Scientist: The target is a DUF7344 domain-containing protein, possibly just one domain of it.

Target sequence: MYEGIQGSQQDGHRIDELYEVLAHRRRRFVLYELYERDSHVSVSELVDALFAWEHRAGDEQTTRESIRASLVRSHLPRMERAGIVNYDAEANTVSLAPGESQTKQIRDLAISHARR

Starting minibinder: PPPFPPPRRRRRRRRRRARRQLNVLVRFFARLARAIVEYGKEHGISPDVVAAWLRRLREPFDEDARIILRAAQ

Predicted complex (target, then binder):
């Protein structure tokens, strides 16, 4: 079965994508909030939640505007490309991605199992 | 007398929120770790490789936990 590791190089790349998404604290806080709420969450609700997280963590210079900008311009698109969330930019809502996708099914299944 | 709430009431509120935040973090990591373990079982990934993945994955959550606890002081 260790020979499967060579055949599992694609799985290693998928896990590295997860690590990259989890490398940034704001992306982790988004996931904490989505798992807690188990539903669609508006971007404004995420901004308020992240502000509370960062303010309690001692980042008193953080503003809601800076959080919103980073979420909309960078974090949410990156998390959606990685297959971790569904980001509806027109509705300004976010949810955990379902377990069905052509190129990211493995990661979605792993995250879906964590919820269940 | 100060015109704002007493410091002891603010400190207690900070500690309760920090505990809630830590509980969310622990539940999230536990769910994620379970999913990664199940993924490894389904795909025949060595338990040692899965354990290494989990050790690396845990590092940012340990950092978050330390930050949350420091903020509750």
């Amino acid at each position: 079965m260790y020979e499967g590791i060579q055949g599992s190089q694609q799985d290693g790349h998928r896990i590295d994508e997860l690590y990259e998404v989890l490398a940034h604290r704001r992306r982790r806080f988004v996931l904490y909030e989505l798992y807690e709420r188990d539903s669609h969450v508006s971007v404004s609700e995420l901004v308020d939640a992240l502000f509370a997280w960062e303010h309690r963590a001692g980042d008193e210079q953080t503003t809601r505007e800076s959080i919103r900008a980073s979420l909309v311009r960078s974090h949410l698109p990156r998390m959606e490309r990685a297959g971790i969330v569904n980001y509806d930019a027109e509705a300004n809502t976010v949810s955990l991605a379902p377990g069905e996708s052509q190129t990211k099914q493995i990661r979605d299944l792993a995250i879906s199992h964590a919820r269940r | 007398p100060p015109p704002f709430p007493p410091p002891r009431r603010r400190r207690r509120r900070r500690r309760r929120r920090a505990r809630r935040q830590l509980n969310v973090l622990v539940r999230f990591f536990a769910r994620l770790a379970r999913a990664i373990v199940e993924y490894g079982k389904e795909h025949g990934i060595s338990p040692d490789v899965v354990a290494a993945w989990l050790r690396r994955l845990r590092e940012p959550f340990d950092e978050d936990a330390r930050i949350i606890l420091r903020a509750a002081q």

What is the site like?

Colleague: It is helical, with hydrophobic and aromatic target residues such as Ile15, Tyr19, Leu22, Tyr32, Tyr35 and Trp53 among charged ones such as Asp11, Arg28 and Glu36. Two binder helices lie against it. All structures and changes in binding here are computed, not measured.

Scientist: The starting design is our baseline. Good or bad for binding: binder Tyr39 to Ile?

Colleague: Neither, by the prediction. Tyr39 lies against target Asp11 and hydrogen-bonds to it. Ile has no hydroxyl, and in a shifted pose it touches target Arg107 and Ala110 instead. New contacts, including a salt bridge from binder Arg20 to target Glu36, may offset the loss. The baseline stays.

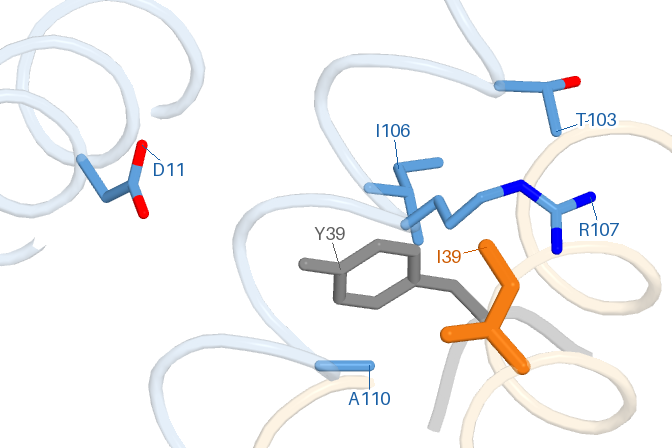
Tyr39 to Ile near target Asp11, Arg107 and Ala110, with the old side chain gray, the new one orange and target residues blue. Here and below, any dashes link polar atoms that lie close in one sampled model; the discussion ignores those that don't recur across predictions.

Scientist: Is binding better after Phe28 to Trp and Arg31 to Gln in the binder's first helix, or not?

Colleague: Not. It's predicted to be worse. Phe28 nestles against target Leu31, Tyr32 and Tyr35, whereas the larger Trp gives up Tyr32 and reaches Ile106. Gln31 only grazes Tyr35, where Arg rested. Either swap could loosen the hold on those rings.

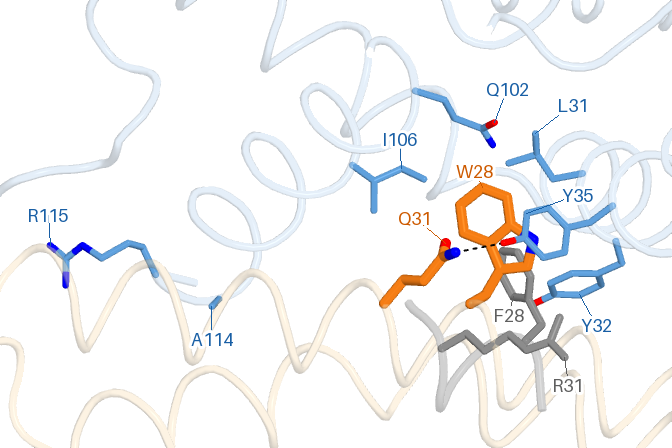
Phe28 to Trp and Arg31 to Gln, with target Leu31, Tyr32, Tyr35 and Ile106.

Scientist: If the binder carried Arg14 to Asn, would its binding get stronger?

Colleague: No, predicted binding stays about the same. Neither side chain makes lasting contact from this spot in the first helix, so the charge seems dispensable.

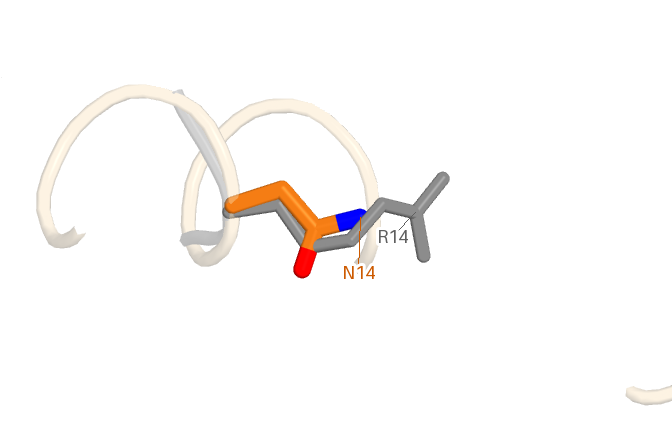
Arg14 to Asn, with the old binder laid onto the new pose and no target residue near enough to draw.

Scientist: Good or bad: binder Glu42 to Ser with Ser46 to Ile?

Colleague: Neither, as modelled. These positions, in the first helix and the loop, have no steady target contact before or after. The pose moves and binder Glu63 pairs with target Arg25, without net benefit.

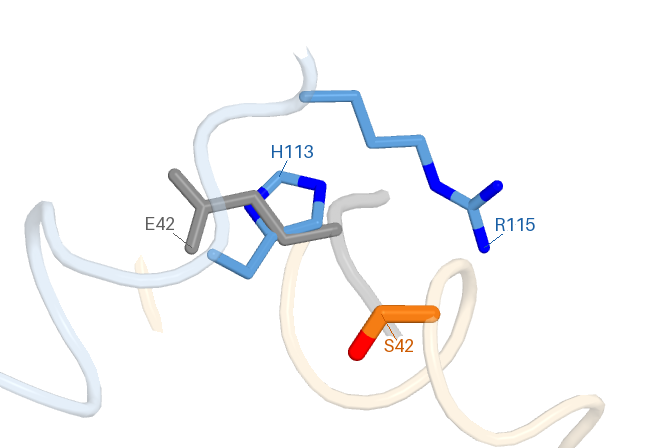
Glu42 to Ser, with target His113 and Arg115.

Scientist: Is binding better after binder Arg15 to Phe and Arg20 to Lys?

Colleague: Not better; the prediction is about unchanged. Neither first-helix position holds the target, with the old residues or the new. An aromatic ring presumably offers little without a surface to cover.

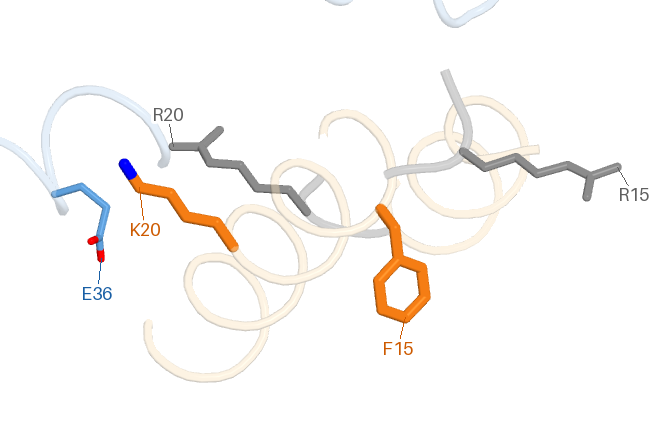
Arg20 to Lys and Arg15 to Phe, with target Glu36.

Scientist: Would Leu57 to Tyr and Ala71 to Asn, in the binder's second helix, strengthen binding?

Colleague: No, it's expected to weaken instead. Tyr57 keeps Leu's contact with target Tyr19 and adds hydrogen bonds to the backbone of Ile15 and Tyr19. Asn71 meets target Arg56, as Ala did. The contacts don't explain the decline, though burying polar groups can cost more than their hydrogen bonds repay.

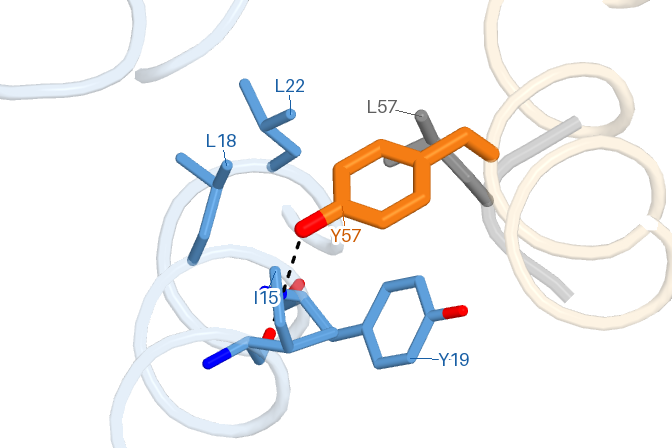
Leu57 to Tyr, with target Ile15, Leu18, Tyr19 and Leu22.

Scientist: Good or bad: binder Trp53 to Thr with Ile67 to Ala?

Colleague: Neither, the prediction says. Binder Trp53 touches target Ile15 and makes a backbone hydrogen bond with Tyr19, while Thr meets Ala110 instead. Ile67 rests on target Ala57, while Ala only brushes the target's Trp53. The contacts leave it unclear why shrinking both is tolerated.

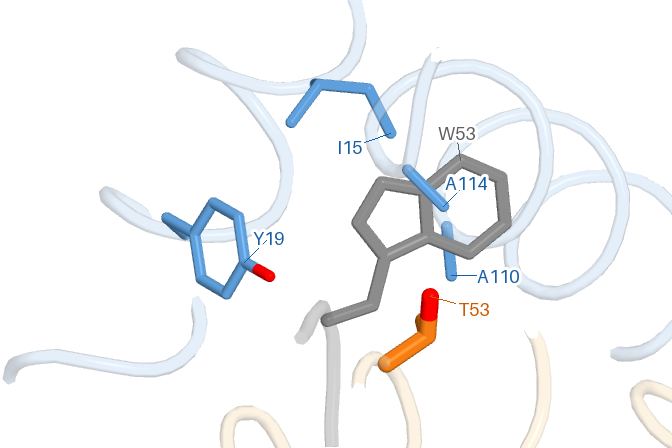
Trp53 to Thr, with target Ile15, Tyr19 and Ala110.

Scientist: Is binding better after binder Glu42 to Gln and Arg56 to Leu, or not?

Colleague: Not. It's modelled as worse. Binder Arg56 lies against target Tyr19, and the shorter Leu loses that contact. Position 42 still holds nothing, which makes Leu56 the likelier cause, although this design doesn't separate them.

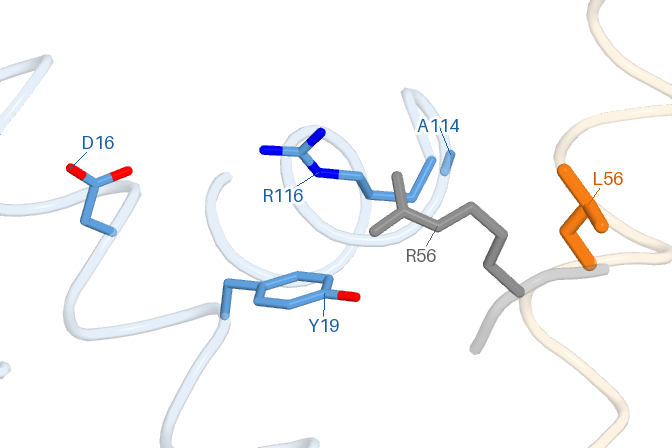
Arg56 to Leu, with target Asp16 and Tyr19.

Scientist: If the binder carried Arg17 to Lys and Ser46 to Gly, would it bind more strongly?

Colleague: No, expected binding is much the same. Arg17 touches target Arg56, positive against positive. Lys loses the packing but keeps the like charge nearby, so any repulsion probably persists. Loop position 46 stays out of contact.

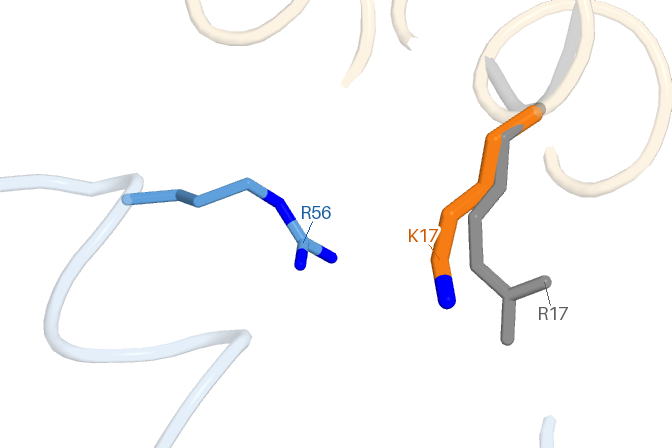
Arg17 to Lys beside target Arg56, with the old binder laid onto the new pose.

Scientist: Good or bad: binder Arg20 to Lys by itself?

Colleague: Neither good nor bad, as computed. The charge is preserved, and neither residue engages the target steadily. We still have the starting baseline.

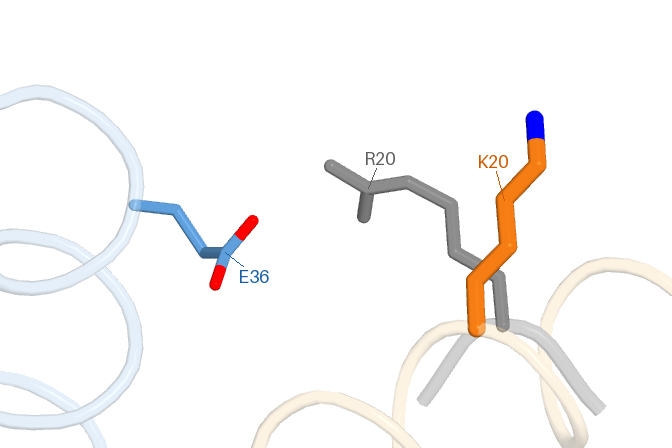
Arg20 to Lys, with target Glu36.

Scientist: Is binding better after binder Arg14 to Lys and Asp64 to Asn?

Colleague: No, it's predicted to be far worse, with no reliable pose. In the baseline, Asp64 in the second helix forms a salt bridge with target Arg28 and a hydrogen bond to Tyr32. Asn has a similar shape but lacks the charge. Since position 14 tolerates Asn, losing the acid is the main suspect, though that swap isn't isolated.

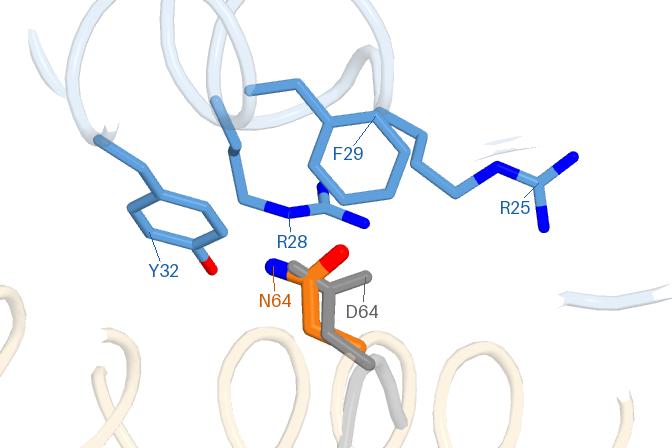
Asp64 to Asn, laid onto the baseline pose, with target Arg25, Arg28 and Tyr32.

Scientist: If the binder carried Phe61 to Lys, would binding get stronger?

Colleague: No, the prediction weakens sharply, and the binder can't be placed with confidence. Phe61, in the second helix, sits against target Leu22 and Tyr32. Lys would put a positive charge on that hydrophobic patch, near target Arg28, which plausibly explains it.

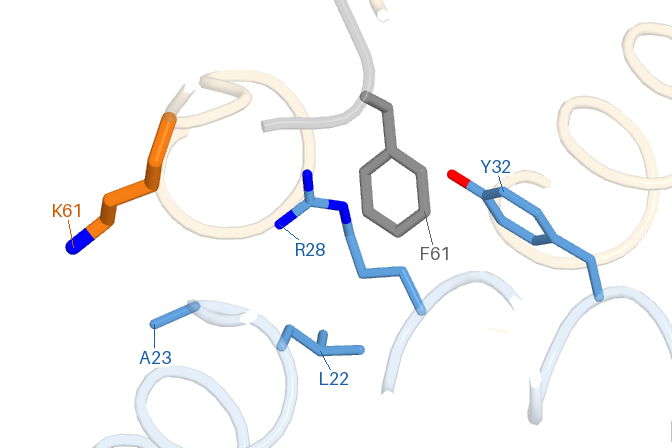
Phe61 to Lys, laid onto the baseline pose, with target Leu22, Arg28 and Tyr32.

Scientist: Good or bad: binder Pro60 to Leu?

Colleague: Good, by the prediction, and this design becomes the baseline. Pro touches only target Arg28, while Leu also reaches Tyr19 and Leu22. It probably fills hydrophobic space, and may suit the second helix better than proline does. As the pose adjusts, binder Phe29 picks up target Tyr32 and Phe61 lets it go.

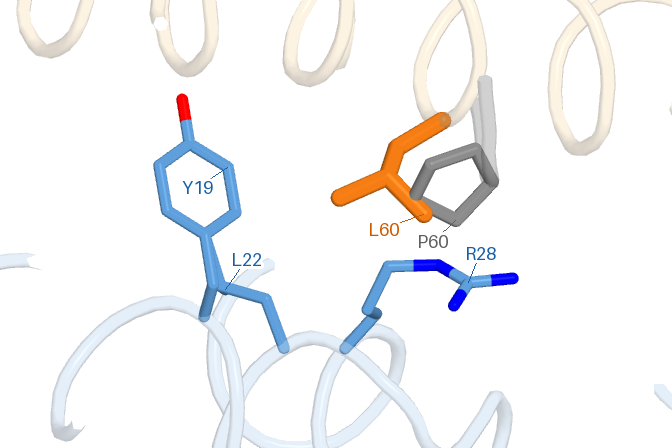
Pro60 to Leu, with target Tyr19, Leu22 and Arg28.

Scientist: On that baseline, is binding better after binder Leu32 to Trp and Trp53 to Lys?

Colleague: Not better. It's computed to be worse. Leu32, in the first helix, only skims target Leu18 and Leu22, while Trp presses on both. Lys53 keeps target Ile15 and gains a salt bridge to Asp16, but loses the hydrogen bond with Tyr19. Binder Leu60 also comes off Tyr19, so the new contacts may displace useful ones. Neither swap is kept.

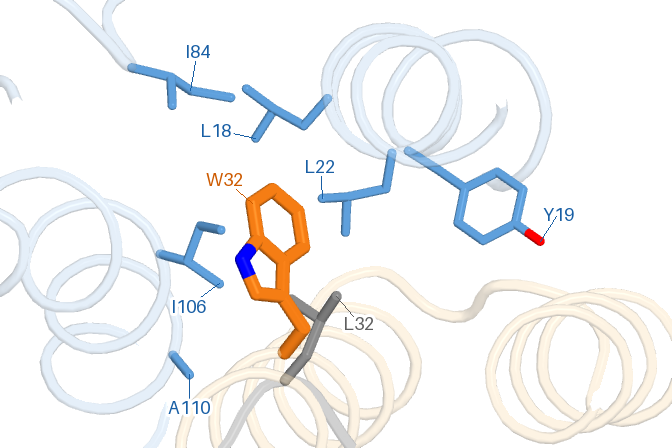
Leu32 to Trp, with target Leu18, Tyr19 and Leu22.

Scientist: Would binder Val24 to Thr and Arg31 to Met make binding stronger?

Colleague: Yes, it's predicted to get stronger, and both join Leu60 in the baseline. Val24 rests on target Tyr32 and Glu36, whereas Thr touches them and Tyr35 only lightly. Met31 lies on Tyr35 as Arg did. Its flexible, nonpolar chain may suit that ring, but the contacts show no clear gain, and neither swap can take sole credit.

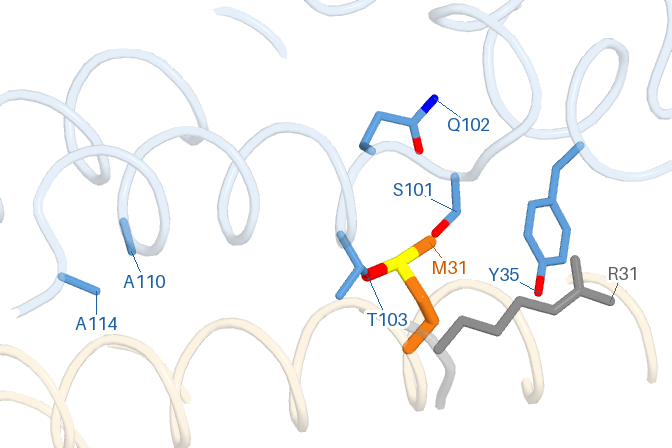
Arg31 to Met, with target Tyr35, Gln102 and Thr103.

Scientist: Good or bad: binder Leu32 to Phe with Arg56 to Gly?

Colleague: Bad, and the predicted loss is large. Leu32 just brushes target Leu22, while Phe settles against Leu18 and Ile106. Gly56 keeps little of Arg's contact with target Tyr19, and glycine tends to destabilize helices. Binder Leu57 also loses Tyr19, and Met31 loses Tyr35. Crowding, lost packing or both could be responsible. The baseline stands.

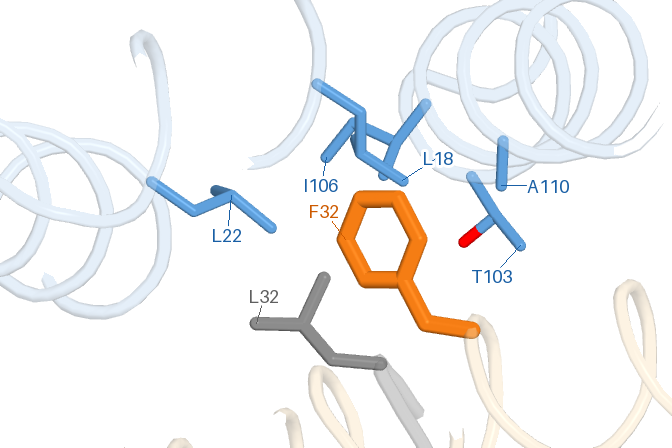
Leu32 to Phe, with target Leu18, Leu22 and Ile106.

Scientist: Which design is best overall?

Colleague: The one carrying Val24 to Thr, Arg31 to Met and Pro60 to Leu. Its predicted binding is far better than the start's, with a confidently modelled interface.

Final sequence: PPPFPPPRRRRRRRRRRARRQLNTLVRFFAMLARAIVEYGKEHGISPDVVAAWLRRLRELFDEDARIILRAAQ

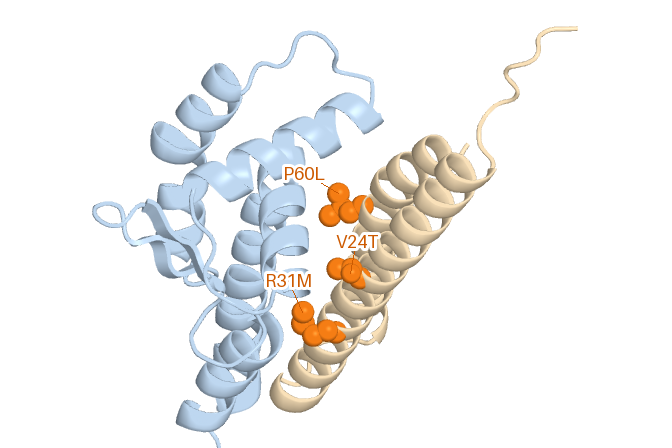
The final complex, with the target pale blue, the binder pale orange and the changed side chains as orange spheres.

Scientist: So what does this target want from a binder?

Colleague: The predictions favor hydrophobic cover for its tyrosines and Leu22. Binder Leu60 spans target Tyr19, Leu22 and Arg28, with binder Arg56 and Leu57 also on Tyr19. Binder Phe28 covers target Leu31, Tyr32 and Tyr35, and Met31, favored together with Thr24, adds to the cover on Tyr35. They also favor keeping binder Phe61 and an acid at 64, facing target Arg28 and Tyr32.

The clearest thing to avoid is Lys at binder position 61. Paired swaps also caution against neutralizing 64, shortening 56, or adding bulk at 28, 32 or 57, even when new contacts appear. The swaps at binder positions 15, 17, 20, 39, 46 and 67 come with little predicted change.